# Antibody Fv design against a type 11 methyltransferase

The target was a type 11 methyltransferase from an unclassified Methanohalophilus, possibly a single domain of it.

Target sequence: MNIQVKKEHYFNGYDNKKRWLSYWYQINEVLNLNPNNVLEIGKGNGTVSNYLKARNINVTTVDFDKSLNPDYVCDVKRLTSMFDEHSFDVVLCSEVLEHIPFEHFEHCLDQIKQVSSKNVVISLPDSRTKCLYFKLPLLQTKHIFFPHPIKKEHDFDGEHYWEINKRGFEVEKVERAIKKHFSIINCYNVVEMPYHRFYVLSRVT

Starting Fv, numbered sequentially along each chain: VH: QVQLVESGGGLVKPGGSLRLSCAASGFDFSEDAFTWIRQAPGQGLEWVSYIRFQSGKAYYADSVKGRFTISRDNAKNSLFLQMNSLRVEDTAVYYCARLDPKTYDVVWGQGTTVTVSS VL: DIQMTQSPSSLSASVGDRVTITCRASQSYISSVNWYQQKPGKAPKLLIYADSMLQSGVPSRFSGSGSGTDFTLTISSLQPEDFATYYCQQLGSDGTYTFGQGTRLEIK

All structures and binding outcomes here are computed predictions, and none was measured in an experiment.

## CDR-H2, CDR-L1 and the VL framework

The first candidate carried VL Ser32→Asp, in CDR-L1, and underperformed the starting sequence in silico. Neither version could be placed on the target with confidence, so no contact could account for the difference.

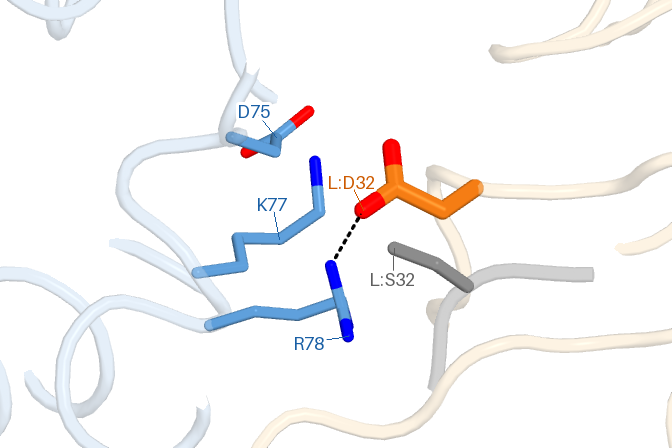
VL Ser32→Asp near target Asp75, Lys77 and Arg78, with the old side chain in gray, the new one in orange and target residues in blue. Only one of the repeated predictions is pictured each time, with dashes for its possible hydrogen bonds; the text counts only contacts that most of the models share.

VH Arg52→Gln + VH Phe53→Val, both in CDR-H2, also gave a poorer predicted binder. The pair removed a positive charge and an aromatic ring, but the binding mode remained uncertain and the cost could not be assigned to either change.

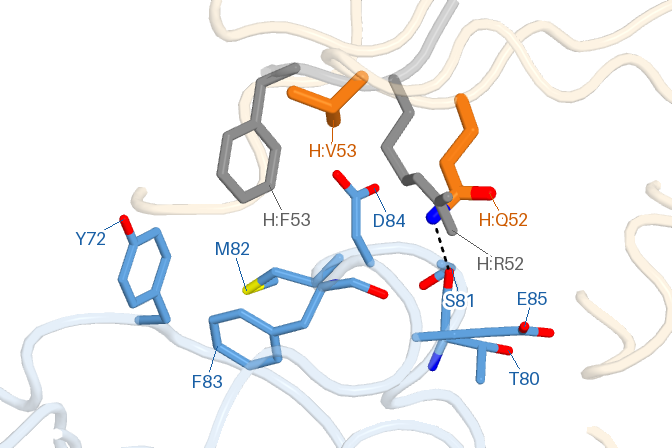
VH Arg52→Gln + VH Phe53→Val near target Tyr72 and the stretch from Thr80 to Glu85.

VH Arg52→Lys outperformed the starting sequence in silico and became the parent sequence. The Fv now took up a defined position. VH Lys52 formed a salt bridge with target Asp84, hydrogen bonded to the backbone of target Thr80 and Phe83, and lay against target Ser81, where a helix gives way to a loop. Arginine is also positive, so charge alone was not the explanation. The compact ammonium group of lysine probably fitted among these oxygen atoms better than a broad, flat guanidinium group.

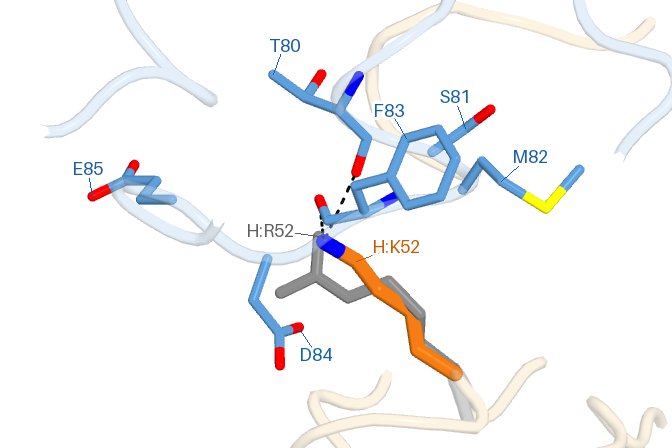
VH Arg52→Lys beside target Thr80, Ser81, Phe83 and Asp84.

With VH Lys52→Gln + VL Ile30→Val, the candidate ranked far worse, and the complex was no longer reliably modelled. In the parent sequence, VL Ile30 of CDR-L1 had rested on target His107. Glutamine can donate hydrogen bonds but cannot form the salt bridge that VH Lys52 made. That made the VH change the likelier cause, though the pair did not isolate it.

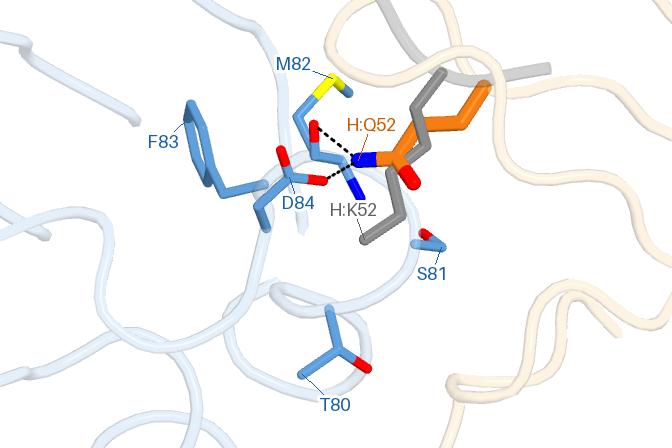
VH Lys52→Gln beside target residues Thr80 to Asp84.

VL Ile30→Gln + VL Tyr49→Lys was predicted to be harmful, and again left the Fv without a dependable placement. VL Ile30 had leaned on target His107, and the framework residue VL Tyr49 on target Lys66. A ring can shelter the hydrocarbon stem of a lysine, whereas another lysine may repel it. Either that repulsion or the more polar side chain at VL position 30 could have been responsible.

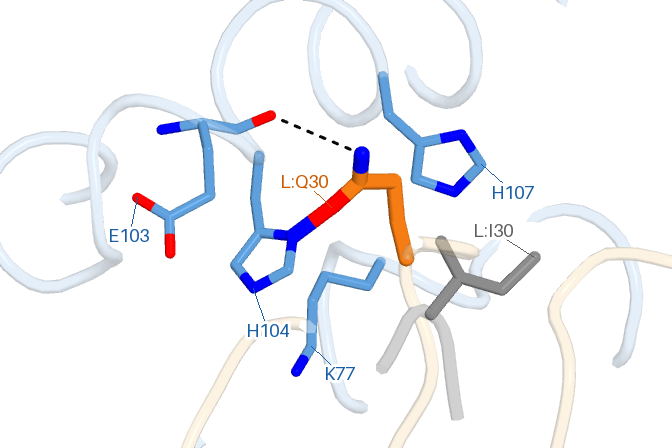
VL Ile30→Gln near target Lys77, Glu103, His104 and His107.

## CDR-L3, CDR-H3 and their neighbours

In CDR-L3, VL Leu91→Tyr + VL Gly92→Arg ranked about level with the parent sequence and was not kept. Tyrosine preserved the leucine's packing against target Arg78 and reached target Ser81, but the backbone hydrogen bond to Arg78 disappeared. The new arginine found no lasting partner where glycine had grazed the same residues. Elsewhere, VL Ser32 gained a hydrogen bond to target Asp75. Gains and losses may simply have cancelled.

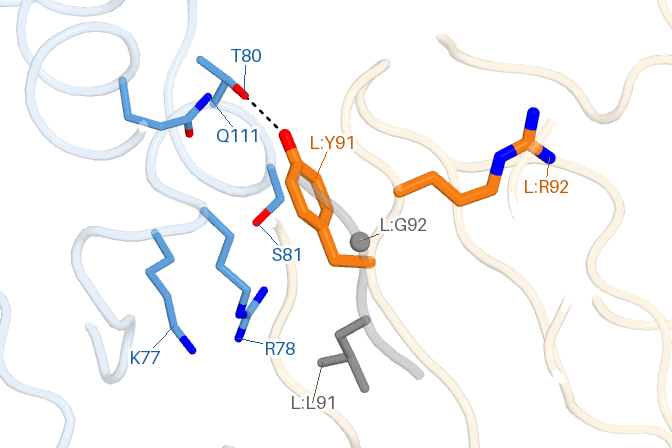
VL Leu91→Tyr + VL Gly92→Arg near target Lys77, Arg78, Thr80 and Ser81.

VL Ser93→Phe, in the same loop, produced a better predicted binder and was carried forward. The serine had used its backbone to hydrogen bond with target Thr80. Phenylalanine instead settled against target Lys77 and the helical His104 and His107. Histidine rings and a lysine stem offer surfaces that an aromatic ring can cover, which plausibly explained the gain.

The rest of the interface adjusted too. VH Tyr59 bonded to the backbone of target Thr80, VH Lys102 met target Tyr72, and VL Ser31 bonded to target Asp75, while VL Met53 left target Phe64.

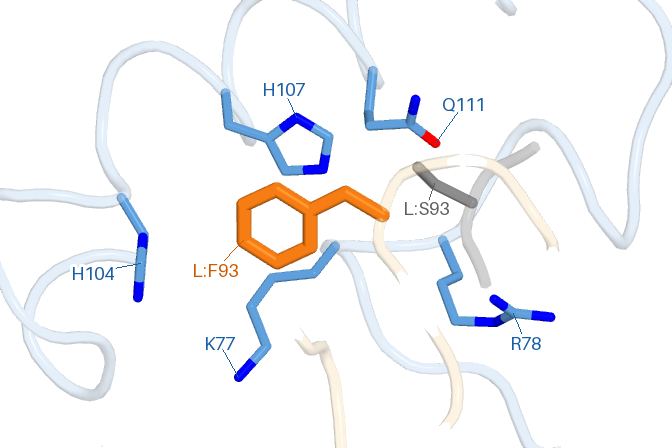
VL Ser93→Phe beside target Lys77, His104 and His107.

The next candidate, VH Thr103→Val + VL Ser32→Asp, ranked worse. In CDR-H3, valine kept the threonine's hydrogen bond to target Lys66, as that bond came from the binder's backbone. VL Ser32 had lacked a regular partner. Its replacement formed a salt bridge with target Lys77 and bonded to the backbone of target Met1, but also pressed against the like-charged target Asp75.

Meanwhile, VH Lys102 lost its contact with target Asp71, VH Asp105 its salt bridge with target Lys66, and VL Thr96 its backbone bond to target Arg78. A new salt bridge was evidently no guarantee of a better interface overall.

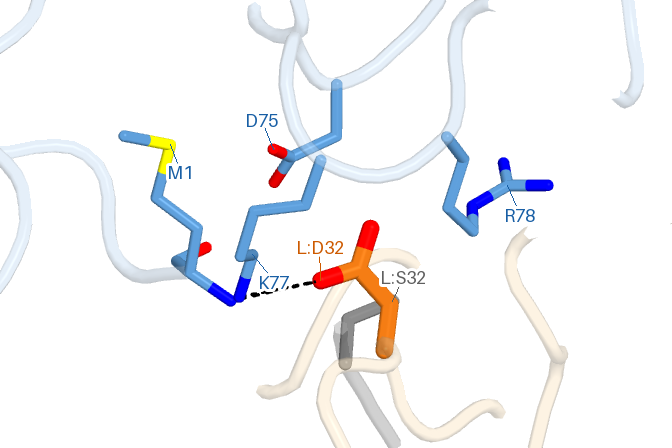
VL Ser32→Asp among target Met1, Asp75, Lys77 and Arg78.

VH Thr103→Val + VL Phe93→Ser likewise underperformed in silico. Valine again kept the backbone bond, but serine only brushed the patch that the phenylalanine ring had covered. VL Asp51 gained a salt bridge to target Lys77, and VL Ser56 a hydrogen bond to target Lys66. However, VH Tyr59 let go of target Thr80, and the same VH Lys102 and VH Asp105 contacts vanished. The result fitted the earlier benefit of the ring, although the valine, never tested alone, may have contributed.

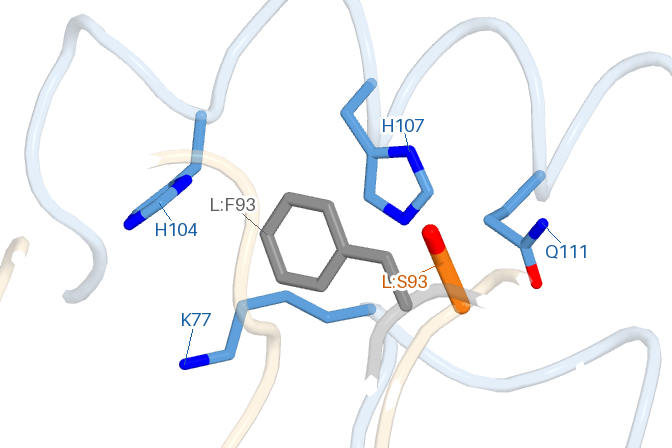
VL Phe93→Ser beside target Lys77, His104, His107 and Gln111.

## CDR-H2 and the VL loops

VH Tyr50→Phe + VH Ser55→Phe was predicted to be harmful. Both changes removed a hydroxyl group from CDR-H2. VH Tyr50 had hydrogen bonded to the backbone of target Ser81, which phenylalanine merely skimmed. VH Ser55 had bonded to target Asp84 through both backbone and side chain, and its replacement made no persistent contact. VH Lys102 also parted from target Tyr72, and VH Asp105 from target Lys66. This polar part of the target appeared to favor hydrogen bond donors over added hydrophobic bulk.

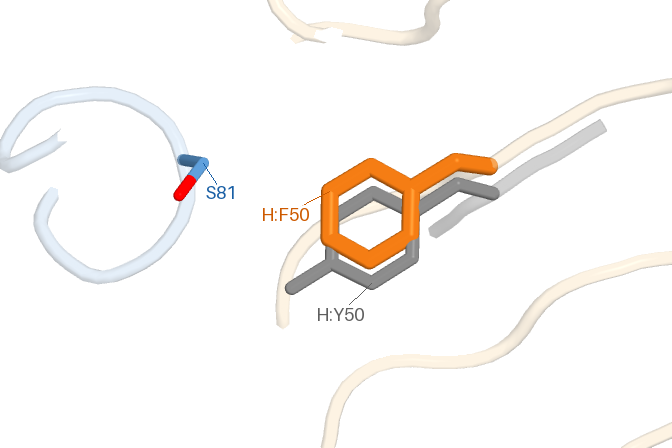
VH Tyr50→Phe beside target Ser81.

Combining VH Lys52→Arg + VL Gly92→Tyr gave a far poorer predicted binder, with no trustworthy binding mode. The parent sequence had relied on the lysine's network around target Asp84 and a backbone bond from VL Gly92 to target Arg78. A bulky tyrosine may have disturbed CDR-L3. Still, VL position 92 had earlier accepted arginine in a neutral pair, whereas arginine at VH position 52 had never given a defined complex, so the VH change was the stronger suspect.

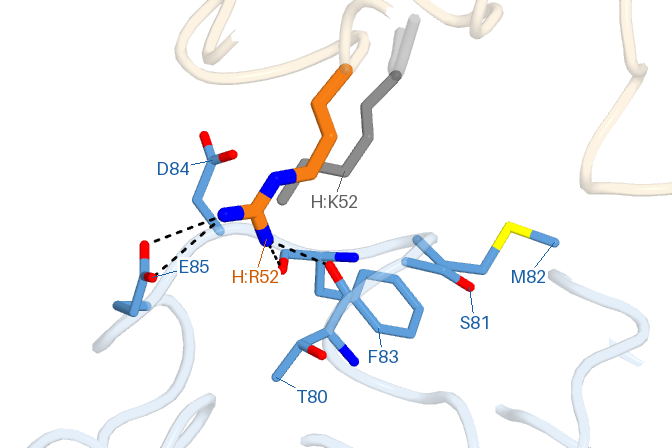
VH Lys52→Arg beside target residues Thr80 to Glu85.

On its own, VL Ile30→Val ranked worse. In this parent sequence the isoleucine no longer made a consistent target contact, and valine only just reached target Lys77. Farther away, VH Lys102 lost its packing against target Asp71 and Tyr72. The local contacts did not explain the result, and the effect may have been indirect.

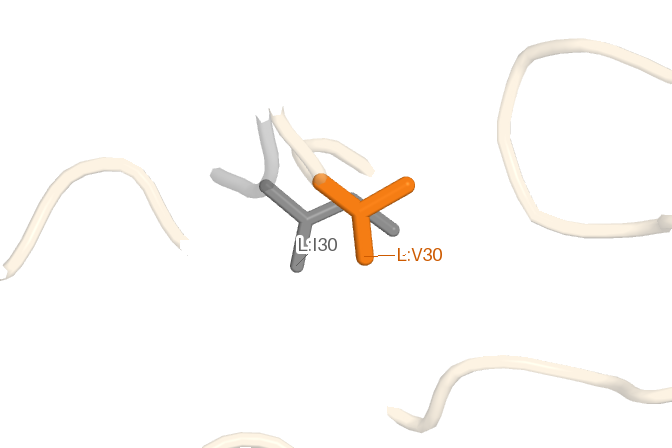
VL Ile30→Val, with no target residue close enough to be drawn.

VL Tyr29→Thr + VL Ser32→Asp was predicted to be helpful, and this candidate became the parent sequence. Threonine gave up the tyrosine's contact with target His104, and aspartate sat near the like-charged target Asp75. VL Ser31 lost its bond to that residue, and VH Lys102 left target Asp71 and Tyr72.

The gains appeared in CDR-L2, where VL Met53 returned to target Phe64 and VL Ser56 bonded to target Lys66. A small repositioning of VL may have helped, since the changed residues offered no clear explanation themselves. Both earlier candidates with VL Asp32 had ranked worse, so its value probably depended on its surroundings.

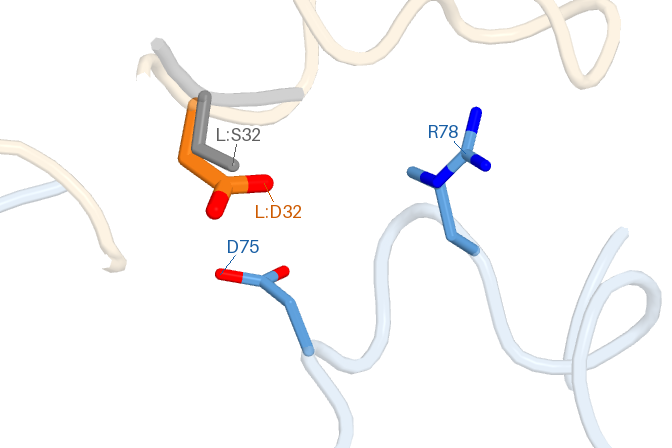
VL Ser32→Asp near target Asp75 and Arg78.

VL Ile30→Val + VL Tyr97→Gln outperformed the parent sequence in silico and was kept. Valine, like the isoleucine before it, made only glancing contact with target Lys77. In CDR-L3, VL Tyr97 had lain against target Arg78 and hydrogen bonded to it, whereas glutamine had no stable partner. The backbone bonds from VL Gly92 and VL Thr96 to that arginine also went.

In exchange, VL Asp32 formed a salt bridge with target Arg78, and VL Met53 reached target Ile3. Removing the tyrosine may have freed the arginine to pair with the aspartate, although the glutamine was not tested alone.

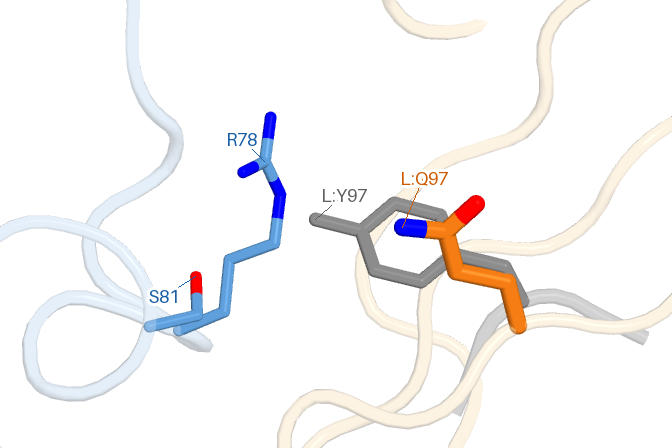
VL Tyr97→Gln near target Arg78 and Ser81.

## The whole interface

The best design was this last candidate, which ranked far better than the start and had a confidently predicted interface. It carried VH Arg52→Lys + VL Tyr29→Thr + VL Ile30→Val + VL Ser32→Asp + VL Ser93→Phe + VL Tyr97→Gln.

Final Fv: VH: QVQLVESGGGLVKPGGSLRLSCAASGFDFSEDAFTWIRQAPGQGLEWVSYIKFQSGKAYYADSVKGRFTISRDNAKNSLFLQMNSLRVEDTAVYYCARLDPKTYDVVWGQGTTVTVSS VL: DIQMTQSPSSLSASVGDRVTITCRASQSTVSDVNWYQQKPGKAPKLLIYADSMLQSGVPSRFSGSGSGTDFTLTISSLQPEDFATYYCQQLGFDGTQTFGQGTRLEIK

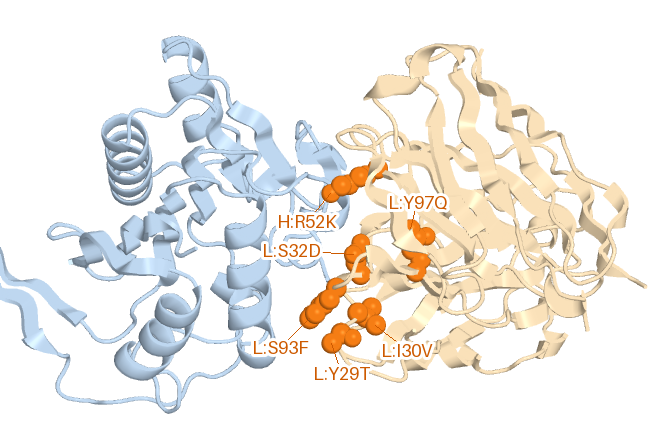
The whole final complex, with the target in pale blue, the binder in pale orange and the side chains that differ from the start as orange spheres.

The predictions most clearly favored lysine at VH position 52, facing target Asp84 and the nearby backbone, and phenylalanine at VL position 93, covering target Lys77, His104 and His107. They also supported hydroxyl-bearing residues at VH positions 50 and 55, although these were tested only together.

In the final model, VH Phe53 and VH Pro101 supplied nonpolar surface against target Tyr72 and Met82. VL Tyr49 and polar CDR-L2 side chains held target Lys66, and VL Met53 covered target Ile3 and Phe64. Aspartate at VL position 32 was favored only in context, alongside VL Thr29, and it paired with target Arg78 once VL Val30 and VL Gln97 were present.

The predictions argued against arginine or glutamine at VH position 52, serine at VL position 93, and replacing the CDR-H2 hydroxyls with hydrophobic rings. More tentatively, they disfavored valine at VH position 103 and a positive charge facing target Lys66.